# Shaping a nanobody against a YueH-like protein

The starting design is a 121-residue nanobody with no reliably predicted position on its target, a YueH-like protein from Bacillaceae. Every structure and binding outcome here is computed, and none comes from an experiment.

Target sequence: MKIRKNFLEGLEQKVYIYENKKEEFFLIAVPAIEWSYSFLYQDEEIQSKLLHSLMERVPLETAETLSSRIVQWTTEM

Starting nanobody: EVQLVESGGGLVQAGGSLRLSCAASGRTSGILSMGWFRQAPGKERTFVARILFSIDSTYYADSVKGRFTISRDNAKNTVYLQMNSLKPEDTAIYYCAALAIVSDEYVSYYWGQGTQVTVSS

In each trial, a script makes one or two swaps in the best design so far, called the template. Swaps always belong to the binder, whose three binding loops are CDR1, CDR2 and CDR3. Numbering runs sequentially along each chain and follows no antibody scheme.

## CDR3 and the charged contacts

Q: Would passing over Glu105→Pro + Val107→Ile mean missing a better binder?

A: Yes, predicted binding is far better, and this becomes the template. The binder now has a defined pose, with backbone hydrogen bonds from Pro105 to target Phe7 and from Ile107 to target Phe7 and Glu9. Pro105 also rests against that phenylalanine, while Ile107 nestles between the target's strand (Asn6, Leu8) and helix (Thr65, Arg69). The pair seems to seat CDR3 along the strand's edge, though this trial cannot divide the credit.

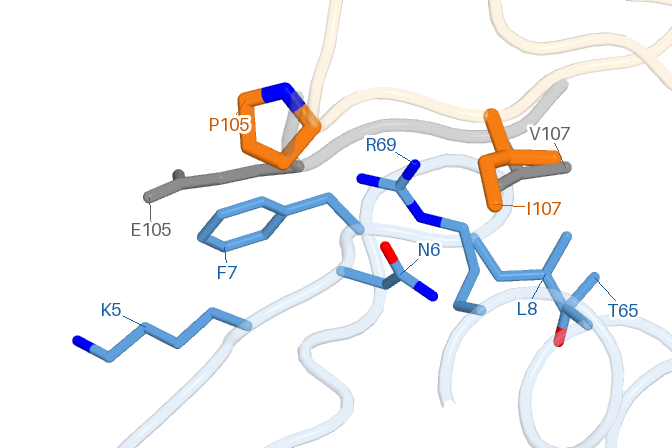
Glu105→Pro + Val107→Ile, with old side chains in gray, new ones in orange, and target residues including Phe7, Leu8, Thr65 and Arg69 in blue. Throughout, dashed lines are the polar contacts of just the one model drawn; only those that persist from model to model count as bonds in the text.

Q: Assume Arg50→Asn + Ser108→Arg is introduced. Is binding predicted to drop?

A: Yes, it is predicted to drop. In CDR2, Arg50 forms salt bridges with target Glu61 and Glu64, and neutral Asn50 replaces them with a hydrogen bond to Glu64. In CDR3, Arg108 only grazes target Glu9, to which the serine hydrogen-bonds. Binder Ile101 and Tyr109 lose contacts too. Lost charge pairing is a plausible cause, but either swap could contribute.

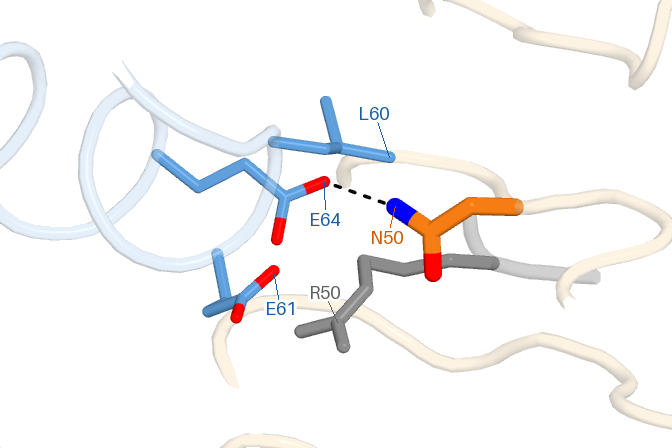
Arg50→Asn beside target Leu60, Glu61 and Glu64.

Q: Is the binder improved by Ser108→Thr?

A: It appears not; predicted binding is about the same, so the template keeps serine. Threonine also carries a hydroxyl, and the hydrogen bond to target Glu9 survives. The extra methyl group seems to make little difference.

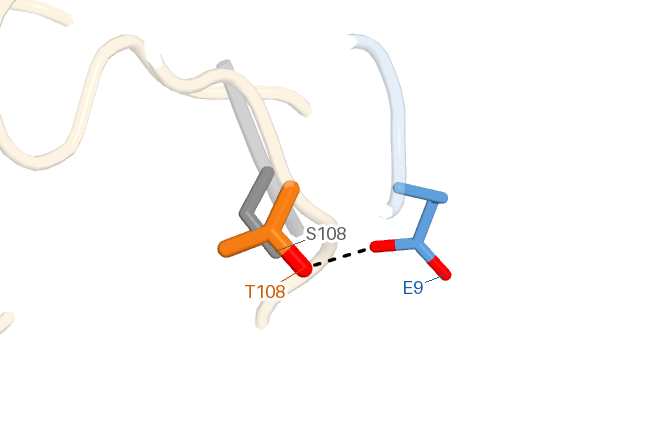
Ser108→Thr next to target Glu9.

## Along the target's helices and strand

Q: Does Tyr59→Ser leave predicted binding increased, decreased or unchanged?

A: Decreased, by a wide margin. In the template, Tyr59 of CDR2 covers a hydrophobic helical patch made of target Leu51, Met55 and Leu60. With serine, the binder has no dependable pose, probably because such a small, polar side chain cannot cover that surface.

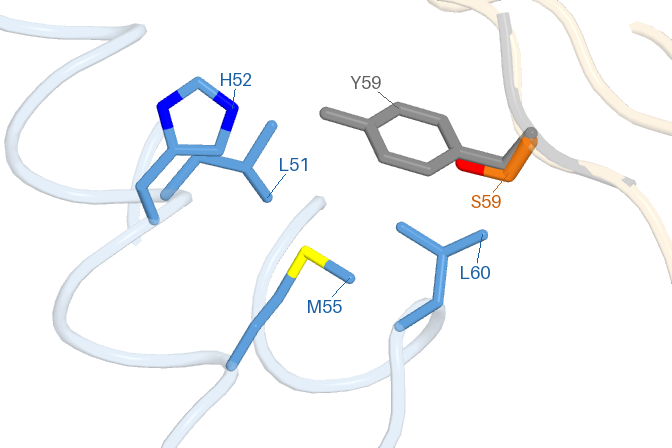
Tyr59→Ser laid onto the template's pose, near target Leu51, His52, Met55 and Leu60.

Q: Could Ile107→Val + Ser108→Leu give the binder a tighter hold?

A: No, the modelled hold is far looser, and the binder's placement becomes uncertain. Valine shortens the side chain lying between target Leu8, Thr65 and Arg69, while leucine has no hydroxyl to offer target Glu9. From this pair alone, either loss could be responsible.

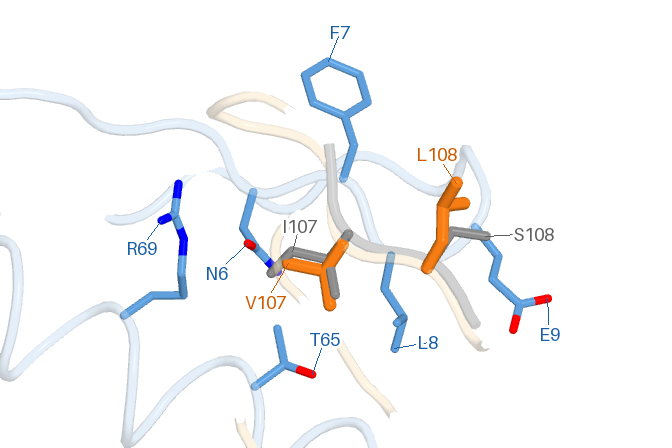
Ile107→Val + Ser108→Leu among target Leu8, Glu9, Thr65 and Arg69.

Q: Would you expect Ile107→Val + Ser108→Thr to loosen the hold?

A: Yes, the predicted hold loosens greatly, and no clear pose remains. Because Thr108 is harmless on its own, the result points to position 107. Valine is just one carbon smaller than isoleucine, which suggests that the space between the target's strand and helix needs close filling.

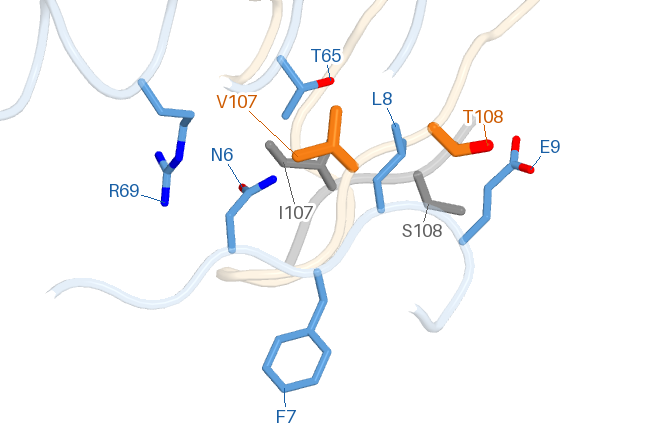
Ile107→Val + Ser108→Thr with target Asn6 through Glu9, Thr65 and Arg69.

Q: Would leaving out Pro105→Asp + Ile107→Val mean overlooking a better binder?

A: No, predicted binding declines steeply, with no settled pose. Aspartate puts a charge where proline's ring meets target Phe7, and it frees the backbone. However, the valine at 107 could explain the decline by itself, so the cost of aspartate is unknown.

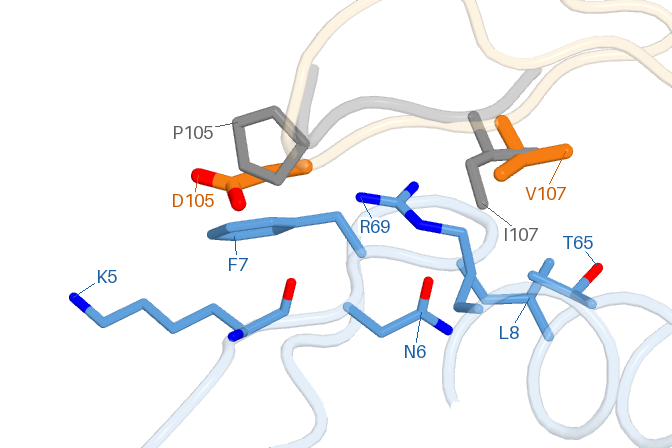
Pro105→Asp + Ile107→Val with target Lys5 through Leu8, Thr65 and Arg69.

Q: Suppose the binder carries Leu52→Thr + Ile101→Tyr. Is binding predicted to fall?

A: Yes, it is predicted to fall sharply, and the binder can no longer be placed reliably. In the template, Leu52 of CDR2 lies against target Leu51 and Glu64, and Ile101 of CDR3 against target Arg69. Threonine may offer too little nonpolar surface, or tyrosine may be too bulky; the two effects cannot be separated.

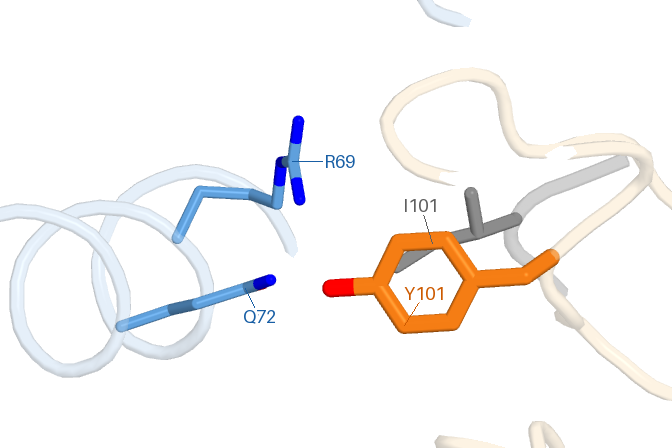
Ile101→Tyr laid onto the template's pose, near target Arg69 and Gln72.

Q: Does Tyr106→Asn improve the binder?

A: It appears not; computed binding is far worse, and the pose is unresolved. Tyr106 leans on target Phe7 from the middle of the CDR3 stretch that pairs with the strand. Asparagine is smaller, more polar and less inclined to form strands, any of which might unsettle that stretch.

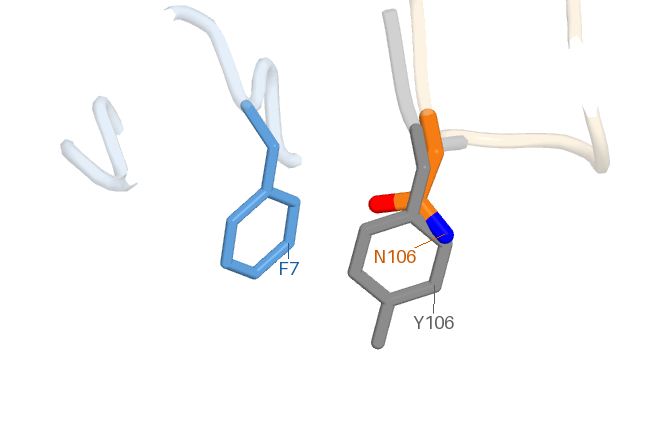
Tyr106→Asn beside target Phe7.

Q: How would you classify predicted binding after Tyr59→His: increased, decreased or unchanged?

A: Greatly decreased, with no trustworthy pose. Histidine keeps an aromatic ring, but a smaller and more polar one than tyrosine's. Together with the serine result, this suggests that target Leu51, Met55 and Leu60 need a broad hydrophobic face opposite them.

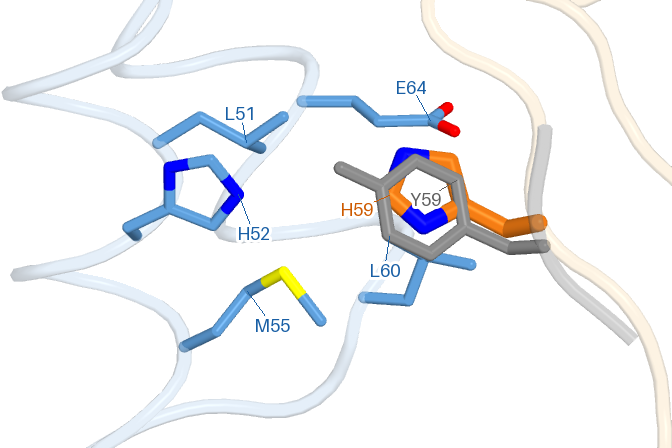
Tyr59→His facing target Leu51, His52, Met55, Leu60 and Glu64.

Q: Might Ile107→Ser + Ser108→Tyr tighten the binder's grip?

A: No, the predicted grip is looser and the placement uncertain. Serine lacks the bulk that isoleucine sets against target Leu8 and Thr65, and tyrosine puts a large ring where a small residue bonds to target Glu9. The contacts do not explain why this decline is milder than those of the Val107 pairs.

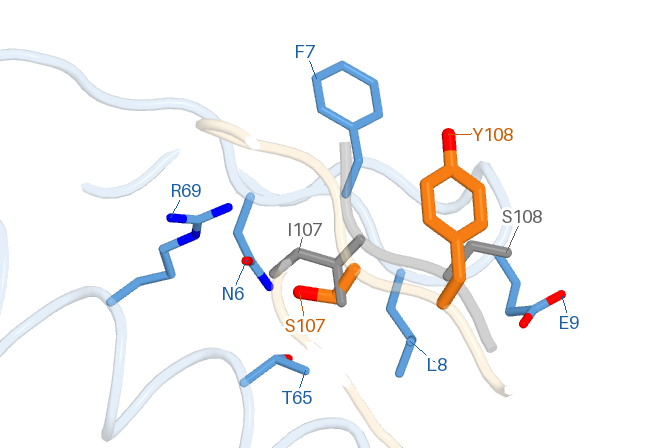
Ile107→Ser + Ser108→Tyr near target Leu8, Glu9, Thr65 and Arg69.

## Around target Glu64 and Phe7

Q: Would you expect Leu32→Ile to weaken the binder's hold?

A: No, the modelled hold is far tighter, and Ile32 joins Pro105 and Ile107 in the template. Leu32 of CDR1 only brushes target Glu64, Thr65 and Ser68, whereas isoleucine sits against the first two. Branching closer to the backbone apparently fits this helix better.

Other contacts shift as well. Binder Arg50 gains packing against target Glu64, and binder Leu99 against target Glu61. Meanwhile, binder Tyr59 loses its contact with target Leu51, and Ser108 its hydrogen bond to target Glu9.

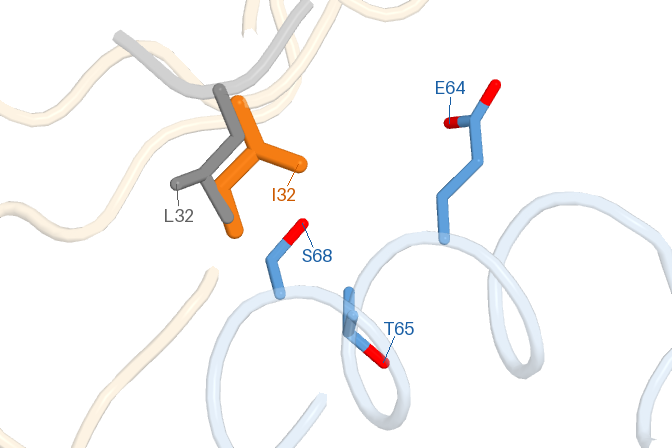
Leu32→Ile beside target Glu64, Thr65 and Ser68.

Q: If Pro105→Glu + Ser108→Tyr is set aside, is a better binder missed?

A: No, predicted binding is far weaker, and the pose is lost even with Ile107 present. Glutamate removes the rigid ring next to target Phe7, while tyrosine adds bulk where serine now only skims target Glu9. Proline may help hold the loop in shape, but the accompanying swap leaves that unproven.

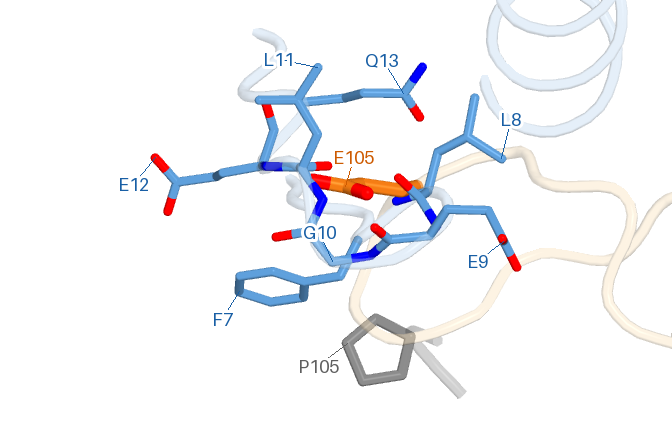
Pro105→Glu laid onto the template's pose, with target Phe7 through Gln13.

Q: Assume Ser33→Ala + Pro105→Arg goes in. Is binding predicted to drop?

A: Yes, a large drop is predicted, with no convincing pose. Ser33 of CDR1 hydrogen-bonds to target Glu64, and alanine lacks its hydroxyl. Arginine replaces the compact proline at target Phe7 with a long, charged chain. Either change could account for the result.

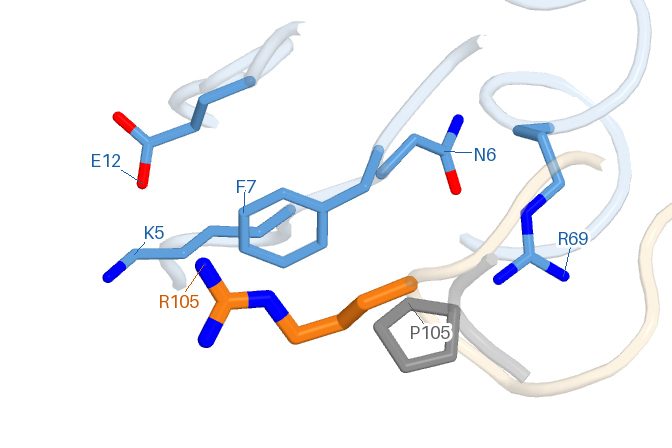
Pro105→Arg laid onto the template's pose, near target Lys5, Phe7, Glu12 and Arg69.

Q: Is Ser33→Asn an improvement?

A: It appears not; predicted binding worsens greatly, and the binder has no well-defined position. Asparagine can donate hydrogen bonds too, so polarity alone seems insufficient. The bond to target Glu64 probably depends on serine's small size and short reach.

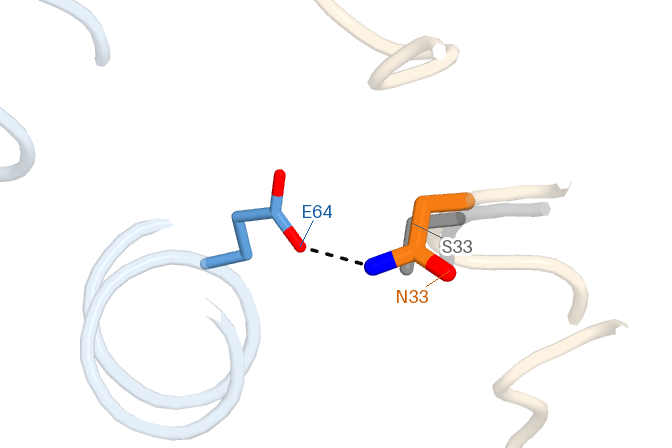
Ser33→Asn next to target Glu64.

## Side chains of CDR2 and CDR3

Q: With Ser57→Phe, is predicted binding increased, decreased or unchanged?

A: Increased, and Phe57 enters the template. Serine at this CDR2 position hardly reaches target Leu51, while phenylalanine spreads across target Leu51, His52 and Met55. The ring likely helps by burying more of the hydrophobic patch alongside binder Tyr59. Binder Ser108 also regains its hydrogen bond to target Glu9.

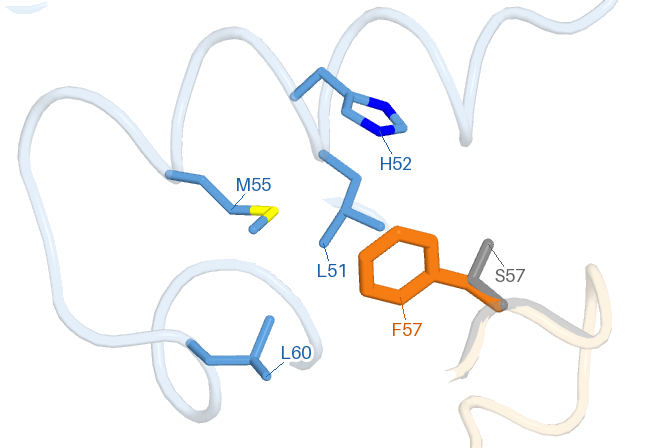
Ser57→Phe facing target Leu51, His52, Met55 and Leu60.

Q: Could Tyr106→Ile give a firmer hold on the target?

A: No, the computed hold stays similar, and tyrosine remains. Isoleucine makes only glancing contact with target Phe7, so lost ring packing alone is unlikely to explain the earlier asparagine result. Tyrosine and isoleucine both have sizeable nonpolar surfaces and suit an extended backbone, which may matter more here.

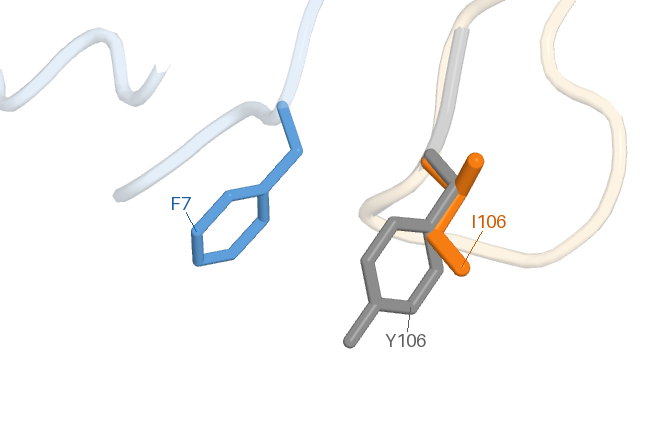
Tyr106→Ile beside target Phe7.

Q: Would you expect Tyr109→Phe to loosen the binder's grip?

A: Yes, the predicted grip loosens, so the template stands. Phenylalanine keeps this CDR3 residue's backbone hydrogen bond to target Glu9 and its packing against target Glu9 and Glu61. It lacks the hydroxyl that bonds to Glu61, which is the likely cause. Smaller contacts also rearrange: binder Phe47 and Tyr59 gain packing, while Phe57, Ile107 and Ser108 lose contact with target Met55, Arg69 and Glu9, respectively.

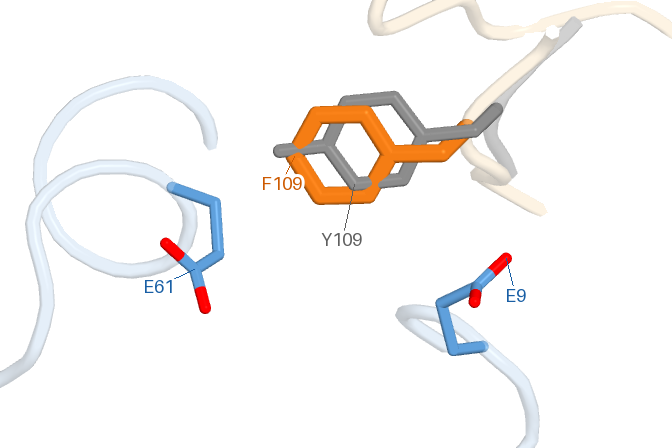
Tyr109→Phe with target Glu9 and Glu61.

## The whole interface

The best design carries Leu32→Ile + Ser57→Phe + Glu105→Pro + Val107→Ile. It is predicted to bind far better than the start, and its interface is modelled with confidence.

Final nanobody: EVQLVESGGGLVQAGGSLRLSCAASGRTSGIISMGWFRQAPGKERTFVARILFSIDFTYYADSVKGRFTISRDNAKNTVYLQMNSLKPEDTAIYYCAALAIVSDPYISYYWGQGTQVTVSS

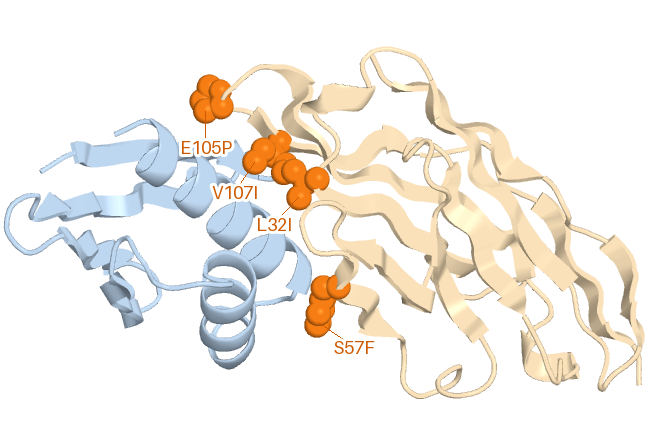
The whole complex, with the target in pale blue, the binder in pale orange and the side chains that differ from the start as orange spheres.

Along the target's strand, the predictions favor a CDR3 that pairs backbone to backbone with target Phe7 and Glu9. Binder Ile107 has the clearest support, filling the space between strand and helix. Pro105 accompanies it in every improved design but is never tested alone. Position 106 accepts tyrosine or isoleucine, and position 108 serine or threonine.

On the hydrophobic patch of target Leu51, Met55 and Leu60, they favor large aromatic side chains at binder positions 57 and 59, with Leu52 packed nearby. Around target Glu61 and Glu64, they favor a snug binder Ile32 and well-placed hydroxyls on Ser33 and Tyr109. The model also pairs binder Arg50 with target Glu64 and binder Asp104 with target Arg69, though no trial isolates either salt bridge.

The predictions argue against trimming Ile107, placing smaller polar residues at 59 or 106, enlarging Ser33 to asparagine, or removing the hydroxyl from Tyr109. Against this target, even a swap of one carbon or one oxygen can change the predicted fit.